Fitting a nanobody to an iron-molybdenum cofactor biosynthesis domain

The site on this dinitrogenase iron-molybdenum cofactor biosynthesis domain-containing protein from Cetobacterium mixes aromatic and aliphatic side chains with lysines and exposed backbone. A binder has to cover the greasy parts without stranding polar groups away from water. All structures and binding effects here are computed, not measured, and may be mistaken.

Target sequence: MKIAIVADNNKVSQHFGKAPGFFVYDGTNKTYYESIGHGAIPKQLKELGIDFVACGGIGEGAMNNLKEMNIKAFTGLEGFCDDIANGFFKQILVTGNSGCNSHDHSHHSHHSCNCKCGK

Starting nanobody: EVQLVESGGGLVQAGGSLGLSCSASGLISSFIETGWYRQAPGKQREFVARILGVNIINYADTVKGRFTISRDNAKNTVYLQMNSLKPEDTAVYYCSSIDRSANDYWGQGTLVTVSS

Modelled complex:
């Protein structure tokens, strides 16, 4: 299973269509891909055979493109991409955060449980 | 083949509480998403709450602070506790899951009616 997380630096992007790139996680490996242009990420994901993508905010156009490509989108996420990936895989949390297990105390437990679908 | 069965729907007064359950025939811990959606008469089905992967929980803004999703892997069941219910929460509530192959599964739904 491979999951993409649309990123702005090491944090999940709140603007899917404008994001500079995305990370792909498979439970053991983390790979970064640059966006090849505004609105290009859905096609890039499809060509990589990625069926799952996580983001914070996403527009209707990008959501429709993902749906047409049979890519499942998980929206309304916040925080560091490695922490979100750990939620999916349970492996990456410690090694993906600057090589130590210490983040700000509020980081992982205070992410909104609110869904921000449609943003 | 995965089958999802909801239970716990019914009639409740505004301000009241109701708990929903969803039993799965497959291992619920193996799903990338398990959650709840609802559909009011004449409206599109909308997201309510979900558990992603191991421990990522999301809620729709309209239910945050009032609804709580939880999962019991030993019982292969996901729950939705609904508190401070409002008439606008009236809908058929569907249990839904997505497996690691991106297949969708839906229950038959359970009706929740909140009277004013």
């Amino acid at each position: 299973m491979k999951i993409a997380i649309v990123a702005d630096n090491n944090k999940v992007s709140q603007h899917f269509g404008k994001a500079p790139g995305f990370f792909v996680y498979d439970g053991t490996n983390k790979t970064y891909y640059e966006s090849i242009g505004h609105g290009a990420i859905p096609k890039q994901l499809k060509e990589l055979g990625i069926d799952f993508v996580a983001c914070g905010g996403i527009g209707e156009g990008a959501m429709n493109n993902l749906k047409e490509m049979n890519i499942k989108a998980f929206t309304g996420l916040e925080g560091f991409c490695d922490d979100i990936a750990n939620g999916f895989f349970k492996q990456i949390l410690v090694t993906g955060n600057s090589g130590c297990n210490s983040h700000d105390h509020s980081h992982h437990s205070h992410h909104s449980c609110n869904c921000k679908c449609g943003k | 083949e995965v089958q999802l069965v909801e239970s716990g729907g019914g009639l409740v007064q505004a301000g009241g509480s109701l708990g929903l359950s969803c039993s799965a025939s497959g291992l619920i811990s193996s799903f990338i998403e398990t959650g709840w959606y609802r559909q009011a008469p004449g409206k599109q089905r909308e997201f309510v709450a979900r558990i992603l992967g191991v421990n990522i929980i999301n809620y729709a803004d309209t239910v945050k602070g009032r609804f709580t999703i939880s999962r019991d892997n030993a019982k292969n069941t996901v729950y939705l506790q609904m508190n401070s219910l409002k008439p606008e929460d009236t809908a058929v509530y569907y249990c839904s899951s997505i497996d690691r192959s991106a297949n969708d599964y839906w229950g038959q739904g359970t009706l929740v009616t909140v009277s004013s």

Numbering runs sequentially along each chain, not by an antibody scheme. Edits are always to the nanobody, and each variant is compared with the parent, the best design so far. At the start, CDR1 lies against target F52, F74 and F88, CDR2 meets the helix around target G87, and CDR3 reaches target M1 and K72.

The first variant is I56->N + N58->S + A102->P. In CDR2, I56 rests on target I84, G87 and F88, and N58 grazes target T75 to L77; in CDR3, A102 meets target F52 and K72. It ranks far lower, with no reliable pose. An amide may suit that nonpolar helix face poorly, though the edits cannot be separated.

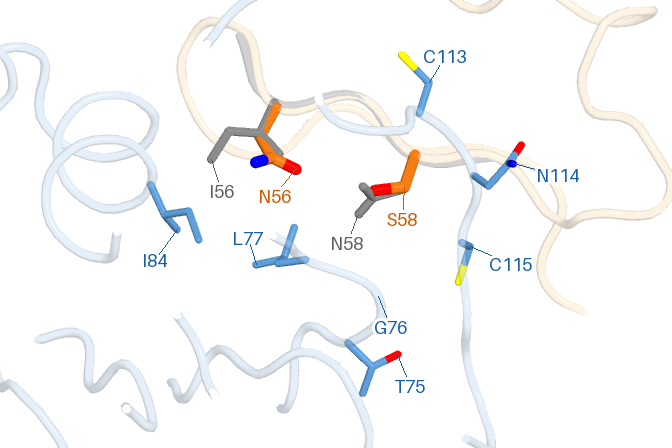
I56->N and N58->S overlaid on the parent's pose near target T75, L77 and I84, with old side chains gray, new ones orange and target residues blue. Only one of the repeated predictions is pictured each time, with dashes for its possible hydrogen bonds; the discussion ignores those that don't recur across predictions.

Next is I32->V + I57->L + Y59->F. I32, in CDR1, sits against target M1, I3, F52, F74 and F88, while the two CDR2 residues have no lasting contact. The set is computed to be favorable and becomes the parent. V32 keeps every partner except target I3, and L57 and F59 stay off the target, so the contacts do not explain the gain.

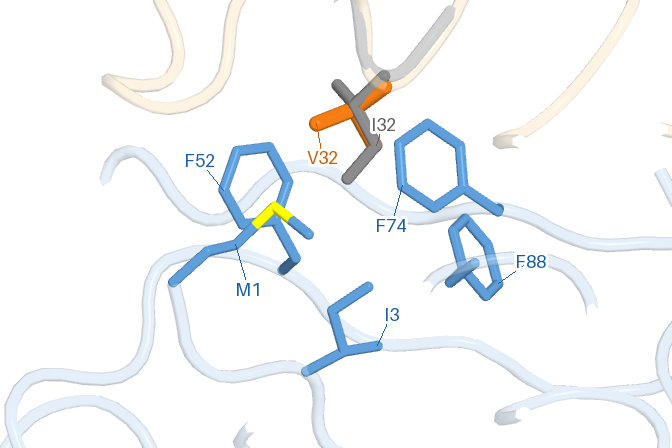
I32->V among target M1, I3, F52, F74 and F88.

V32->S + V54->Q + N55->R alters that valine, along with V54, which bonds backbone to backbone with target G87 and leans on target K90, and N55, which brushes target G87. The prediction is strongly unfavorable, and no pose is dependable. Serine among phenylalanines is a plausible cost, as is arginine near a lysine.

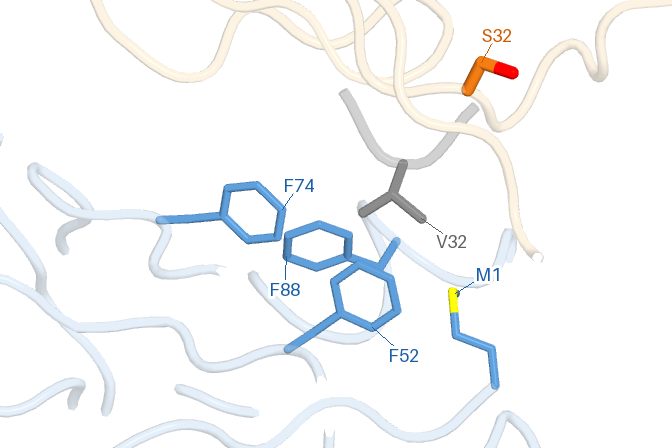
V32->S overlaid on the parent's pose, with target M1, F52, F74 and F88.

In I56->T + I98->T + R100->M, the outgoing I56 lies on the target helix, I98 on target K72 and F74, and R100 on target M1. This variant ranks far higher and is the new parent. The pose shifts: T56 only skims target L77 and I84, T98 keeps target K72, and M100 settles on target I92. In CDR1, S30 gains a hydrogen bond to target T95 and F31 a backbone bond to target Q91, while V32 leaves target M1 and F74. Smaller or uncharged side chains may allow this reseating, but no single edit can take the credit.

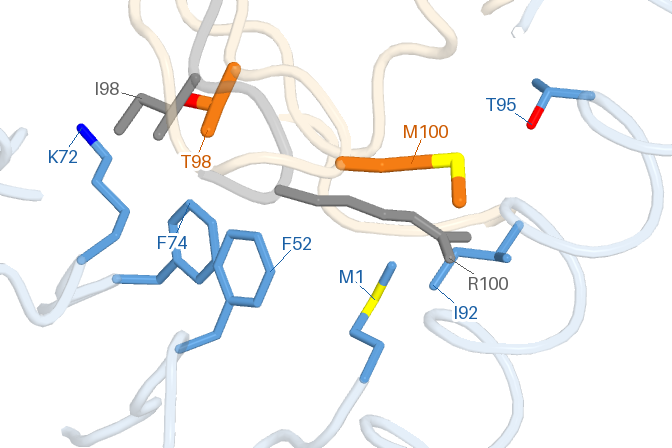
R100->M and I98->T with target M1, K72, F74 and I92, the old binder overlaid on the new pose.

N55->L + S101->R + Y105->T changes a residue that grazes target G87 and two CDR3 residues without steady partners. It is predicted to be very harmful. L55 gains a backbone bond to target G87 and contact with target K90, but the pose moves and CDR1 loses its bonds to target T95 and Q91. The local gain apparently comes at a price elsewhere.

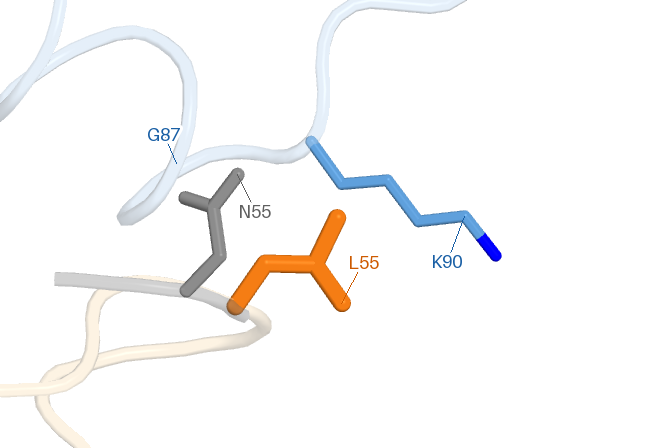
N55->L beside target G87 and K90.

With F31->L + M100->R + A102->P, the starting contacts are F31's backbone bond to target Q91, M100 on target I92 and A102 on target F52. The set is predicted to be harmless but no help, so the parent stays. In a shifted pose, L31 and R100 make only glancing contact and S30 loses target T95, while P102 adds target K72 and N58 bonds to the backbone of target T75. Gains and losses seem to cancel.

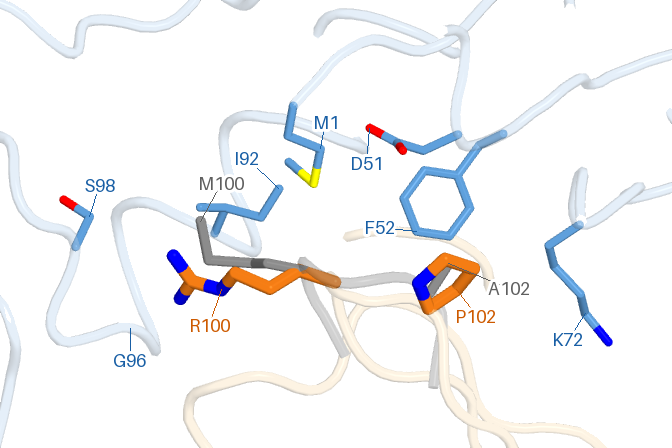
M100->R and A102->P near target M1, F52, K72 and I92.

S30->R + L57->K + A102->P replaces the serine bonded to target T95, a leucine without steady contact, and the alanine on target F52. It ranks higher, and all three edits are carried forward. R30 bonds to the backbone of target Q91 and lies along target Q91 and I92, P102 touches target F52 and K72, and K57 remains free. The pose adjusts, bringing nanobody R50 and L52 onto target L77. Arginine's long stem and hydrogen-bonding tip plausibly suit the end of the helix, though its effect is not isolated.

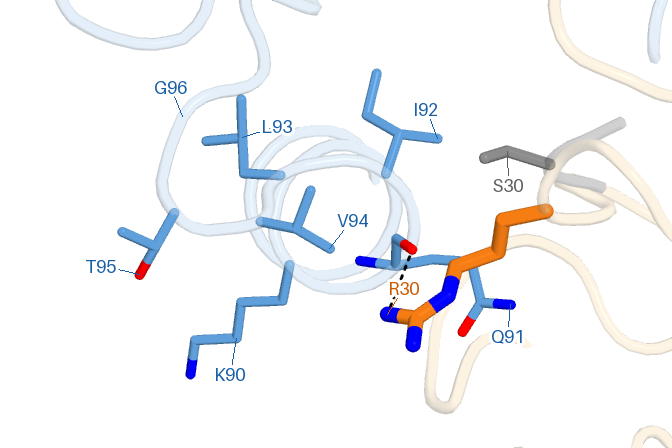
S30->R beside target Q91, I92 and T95.

V32->Y + T56->V + D99->N follows. V32 now rests on target F88 and I92, T56 skims target L77 and I84, and D99 brushes target F52. The result is computed to be highly unfavorable, without a credible pose. Tyrosine may simply be too large for the valine's place.

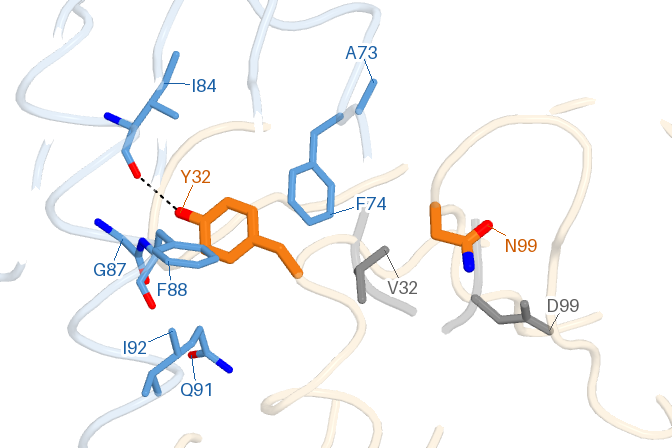
V32->Y and D99->N, with target F74, F88, Q91 and I92.

For E33->F + L52->Y + G53->I, the parent has E33 on target F74, L52 on target F74 and L77, and G53 close to target G87, F88 and Q91. The variant ranks much lower. F33 keeps target F74, Y52 hydrogen-bonds to target T75, and I53 presses on target F88 and Q91. However, the pose shifts, F31 loses its bond to target Q91 and V32 leaves target F88, suggesting that added bulk displaces CDR1.

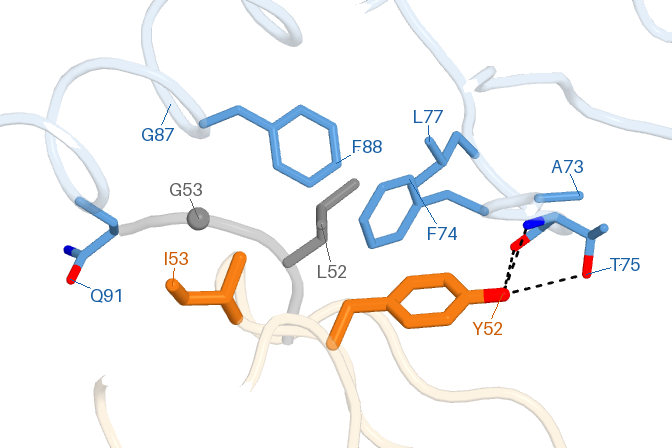
L52->Y and G53->I among target F74, T75, L77, F88 and Q91.

N58->S + D99->E + M100->F edits an asparagine bonded to the backbone of target G76, the aspartate near target F52, and the methionine on target M1 and I92. A large penalty is predicted. The new residues keep those contacts, and nanobody K64 gains a salt bridge to target E78, but R30 stops lying against target Q91 and P102 leaves target K72. Perhaps a rigid ring fits less well than flexible methionine.

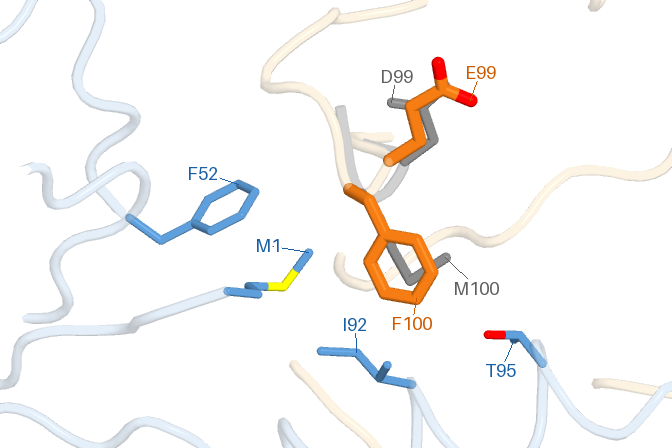
M100->F and D99->E near target M1, F52, I92 and T95.

Three charged residues change in R30->K + D99->E + D104->Y: R30 holds target Q91 and I92, D99 grazes target F52, and D104 forms a salt bridge with target K72. This ranks far lower and yields no trustworthy pose. Tyrosine cannot keep the ion pair, and lysine may not reproduce arginine's hydrogen bonding.

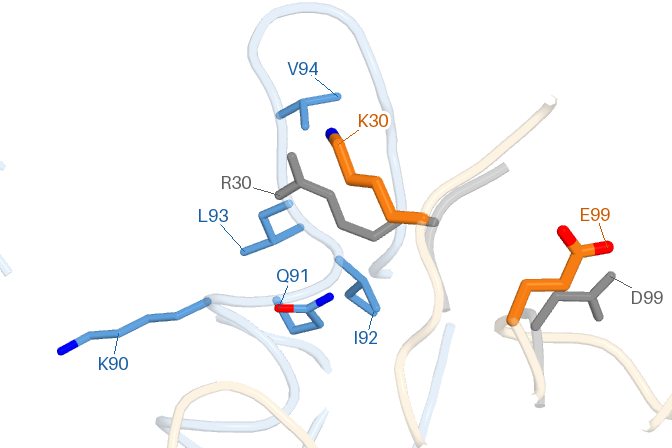
R30->K and D99->E overlaid on the parent's pose, with target K90, Q91 and I92.

R30->E + V32->L + N55->Y takes the same arginine, the valine on target F88 and I92, and the asparagine beside target G87. It is computed to be very unfavorable. L32 adds target F52 and Y55 bonds to target K90, but E30 touches only target T95. Glutamate cannot donate a hydrogen bond to the backbone of target Q91, which may outweigh those additions.

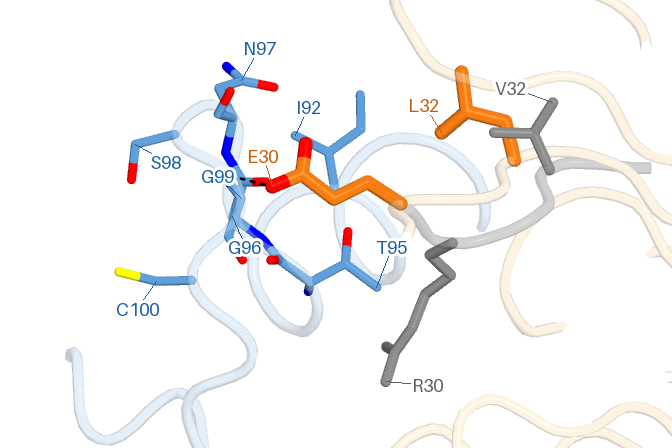
V32->L and R30->E near target I92, T95 and G96.

In V32->L + L52->F + D99->N, V32 starts on target F88 and I92, L52 on target F74 and L77, and D99 at the edge of target F52. The prediction is that it does substantial harm. Yet L32 adds target F52 and F74, the nanobody's new F52 adds target I84 and F88, and N99 still just grazes. Nanobody V54 loses target Q91. Crowding is possible, but the contacts offer no clear explanation.

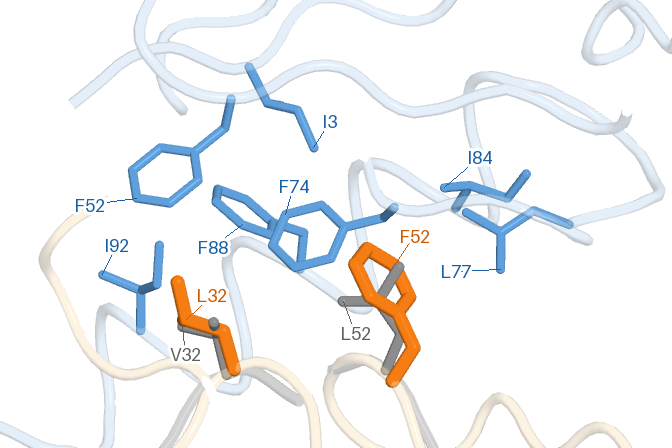
V32->L and L52->F among target F52, F74, L77, I84 and F88.

E33->W + M100->L + D104->Q involves the residues on target F74, on target M1 and I92, and paired with target K72, respectively. The variant ranks well below the parent, with no convincing pose. The lost charge pair and the bulky tryptophan are both reasonable suspects.

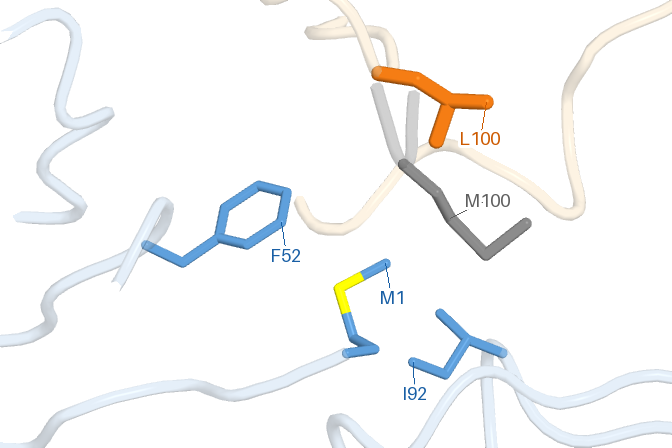
M100->L overlaid on the parent's pose, with target M1, F52 and I92.

L52->Q + G53->Y + T56->E stays within CDR2, where L52 covers target F74 and L77, G53 lies near target F88, and T56 skims target I84. It is predicted to be markedly harmful, and the pose is uncertain. Polar groups on a greasy surface and a ring in place of glycine could both contribute.

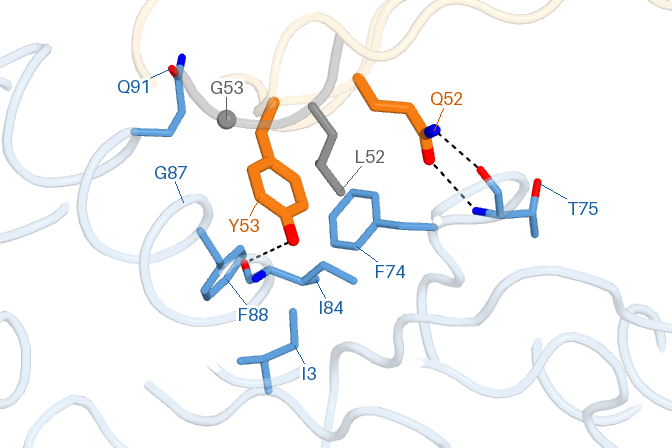
G53->Y and L52->Q near target F74, G87, F88 and Q91.

Then comes F31->L + K57->L + M100->F, with F31 bonded to target Q91, K57 lacking a steady partner and M100 on target M1 and I92. It ranks far lower. L31 keeps the backbone bond and F100 adds target T95, but R30 loses its packing on target Q91, V32 on target I92 and R50 on target L77. The R30 and R50 losses also accompanied the earlier F100, hinting that the ring unsettles the fit.

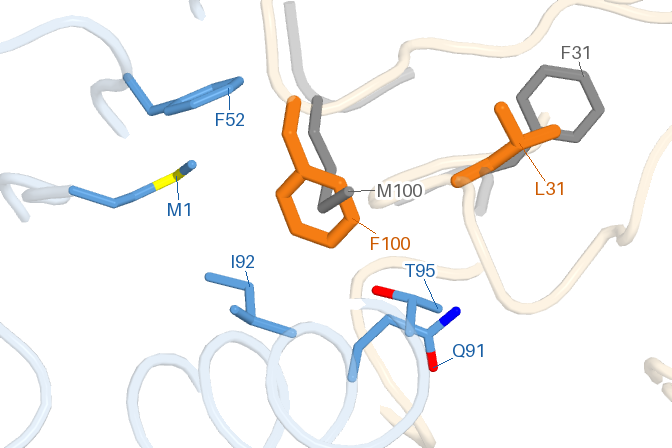
M100->F and F31->L with target M1, Q91, I92 and T95.

F31->Y + L52->R + G53->F changes the backbone partner of target Q91, the leucine on target F74 and L77, and the glycine facing the helix. The computed effect is strongly unfavorable, with no settled pose. Arginine would bring charge onto a nonpolar patch, and phenylalanine probably lacks room at 53.

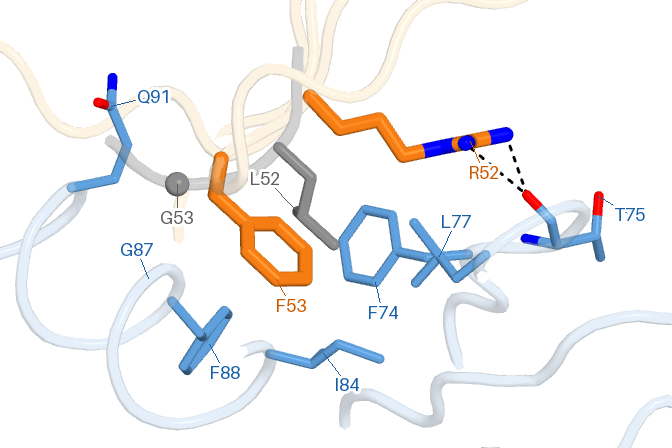
G53->F and L52->R near target F74, L77, G87 and F88.

L52->F + G53->D + D104->T changes that leucine and glycine, plus the aspartate paired with target K72. It ranks much lower. The new ring adds target F88, but D53 and T104 barely reach the target, the salt bridge is gone, and the shifted pose breaks V54's backbone bond to target G87. Extra packing apparently cannot replace those polar links.

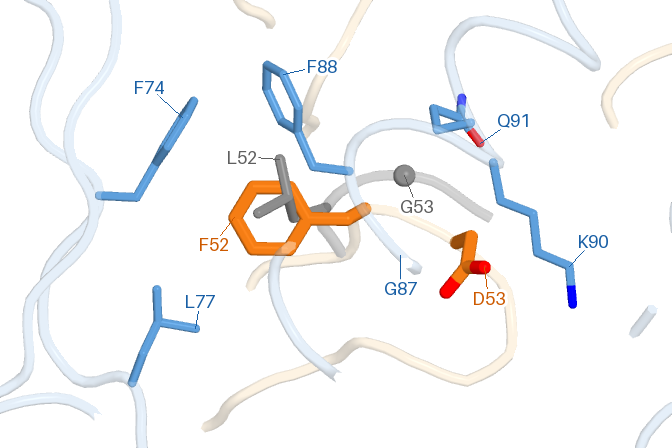
L52->F and G53->D with target F74, L77, G87 and F88, the old binder overlaid on the new pose.

The best design overall carries S30->R + I32->V + I56->T + I57->K + Y59->F + I98->T + R100->M + A102->P. It ranks far higher than the start, and its predicted interface is confident.

Final nanobody: EVQLVESGGGLVQAGGSLGLSCSASGLISRFVETGWYRQAPGKQREFVARILGVNTKNFADTVKGRFTISRDNAKNTVYLQMNSLKPEDTAVYYCSSTDMSPNDYWGQGTLVTVSS

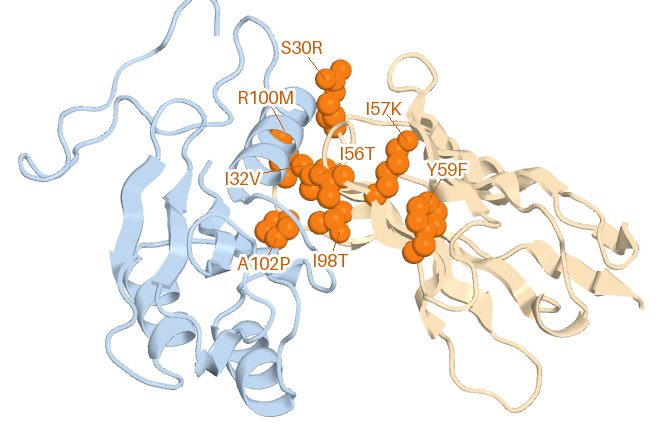
The final complex, with the target pale blue, the nanobody pale orange and side chains that differ from the start as orange spheres.

The predictions favor modest nonpolar side chains on this target's hydrophobic face: V32 on target F88 and I92, L52 on target F74 and L77, flexible M100 on target M1 and I92, and P102 on target F52 and K72. Threonines serve at 56 and 98, and E33 stays against target F74. Around these, the favored design bonds to target backbone, with R30 and F31 to Q91, V54 to G87, R50 to T75 and N58 to G76, while D104 supplies an acid for target K72.

They disfavor enlarging V32, replacing L52 with aromatic or polar residues, adding a side chain at G53, putting phenylalanine at 100, or giving up R30 or D104. Because the edits came in groups, each preference is an inference. Still, variants that add contacts repeatedly rank lower, so the predictions favor preserving the fit and its polar links over adding bulk.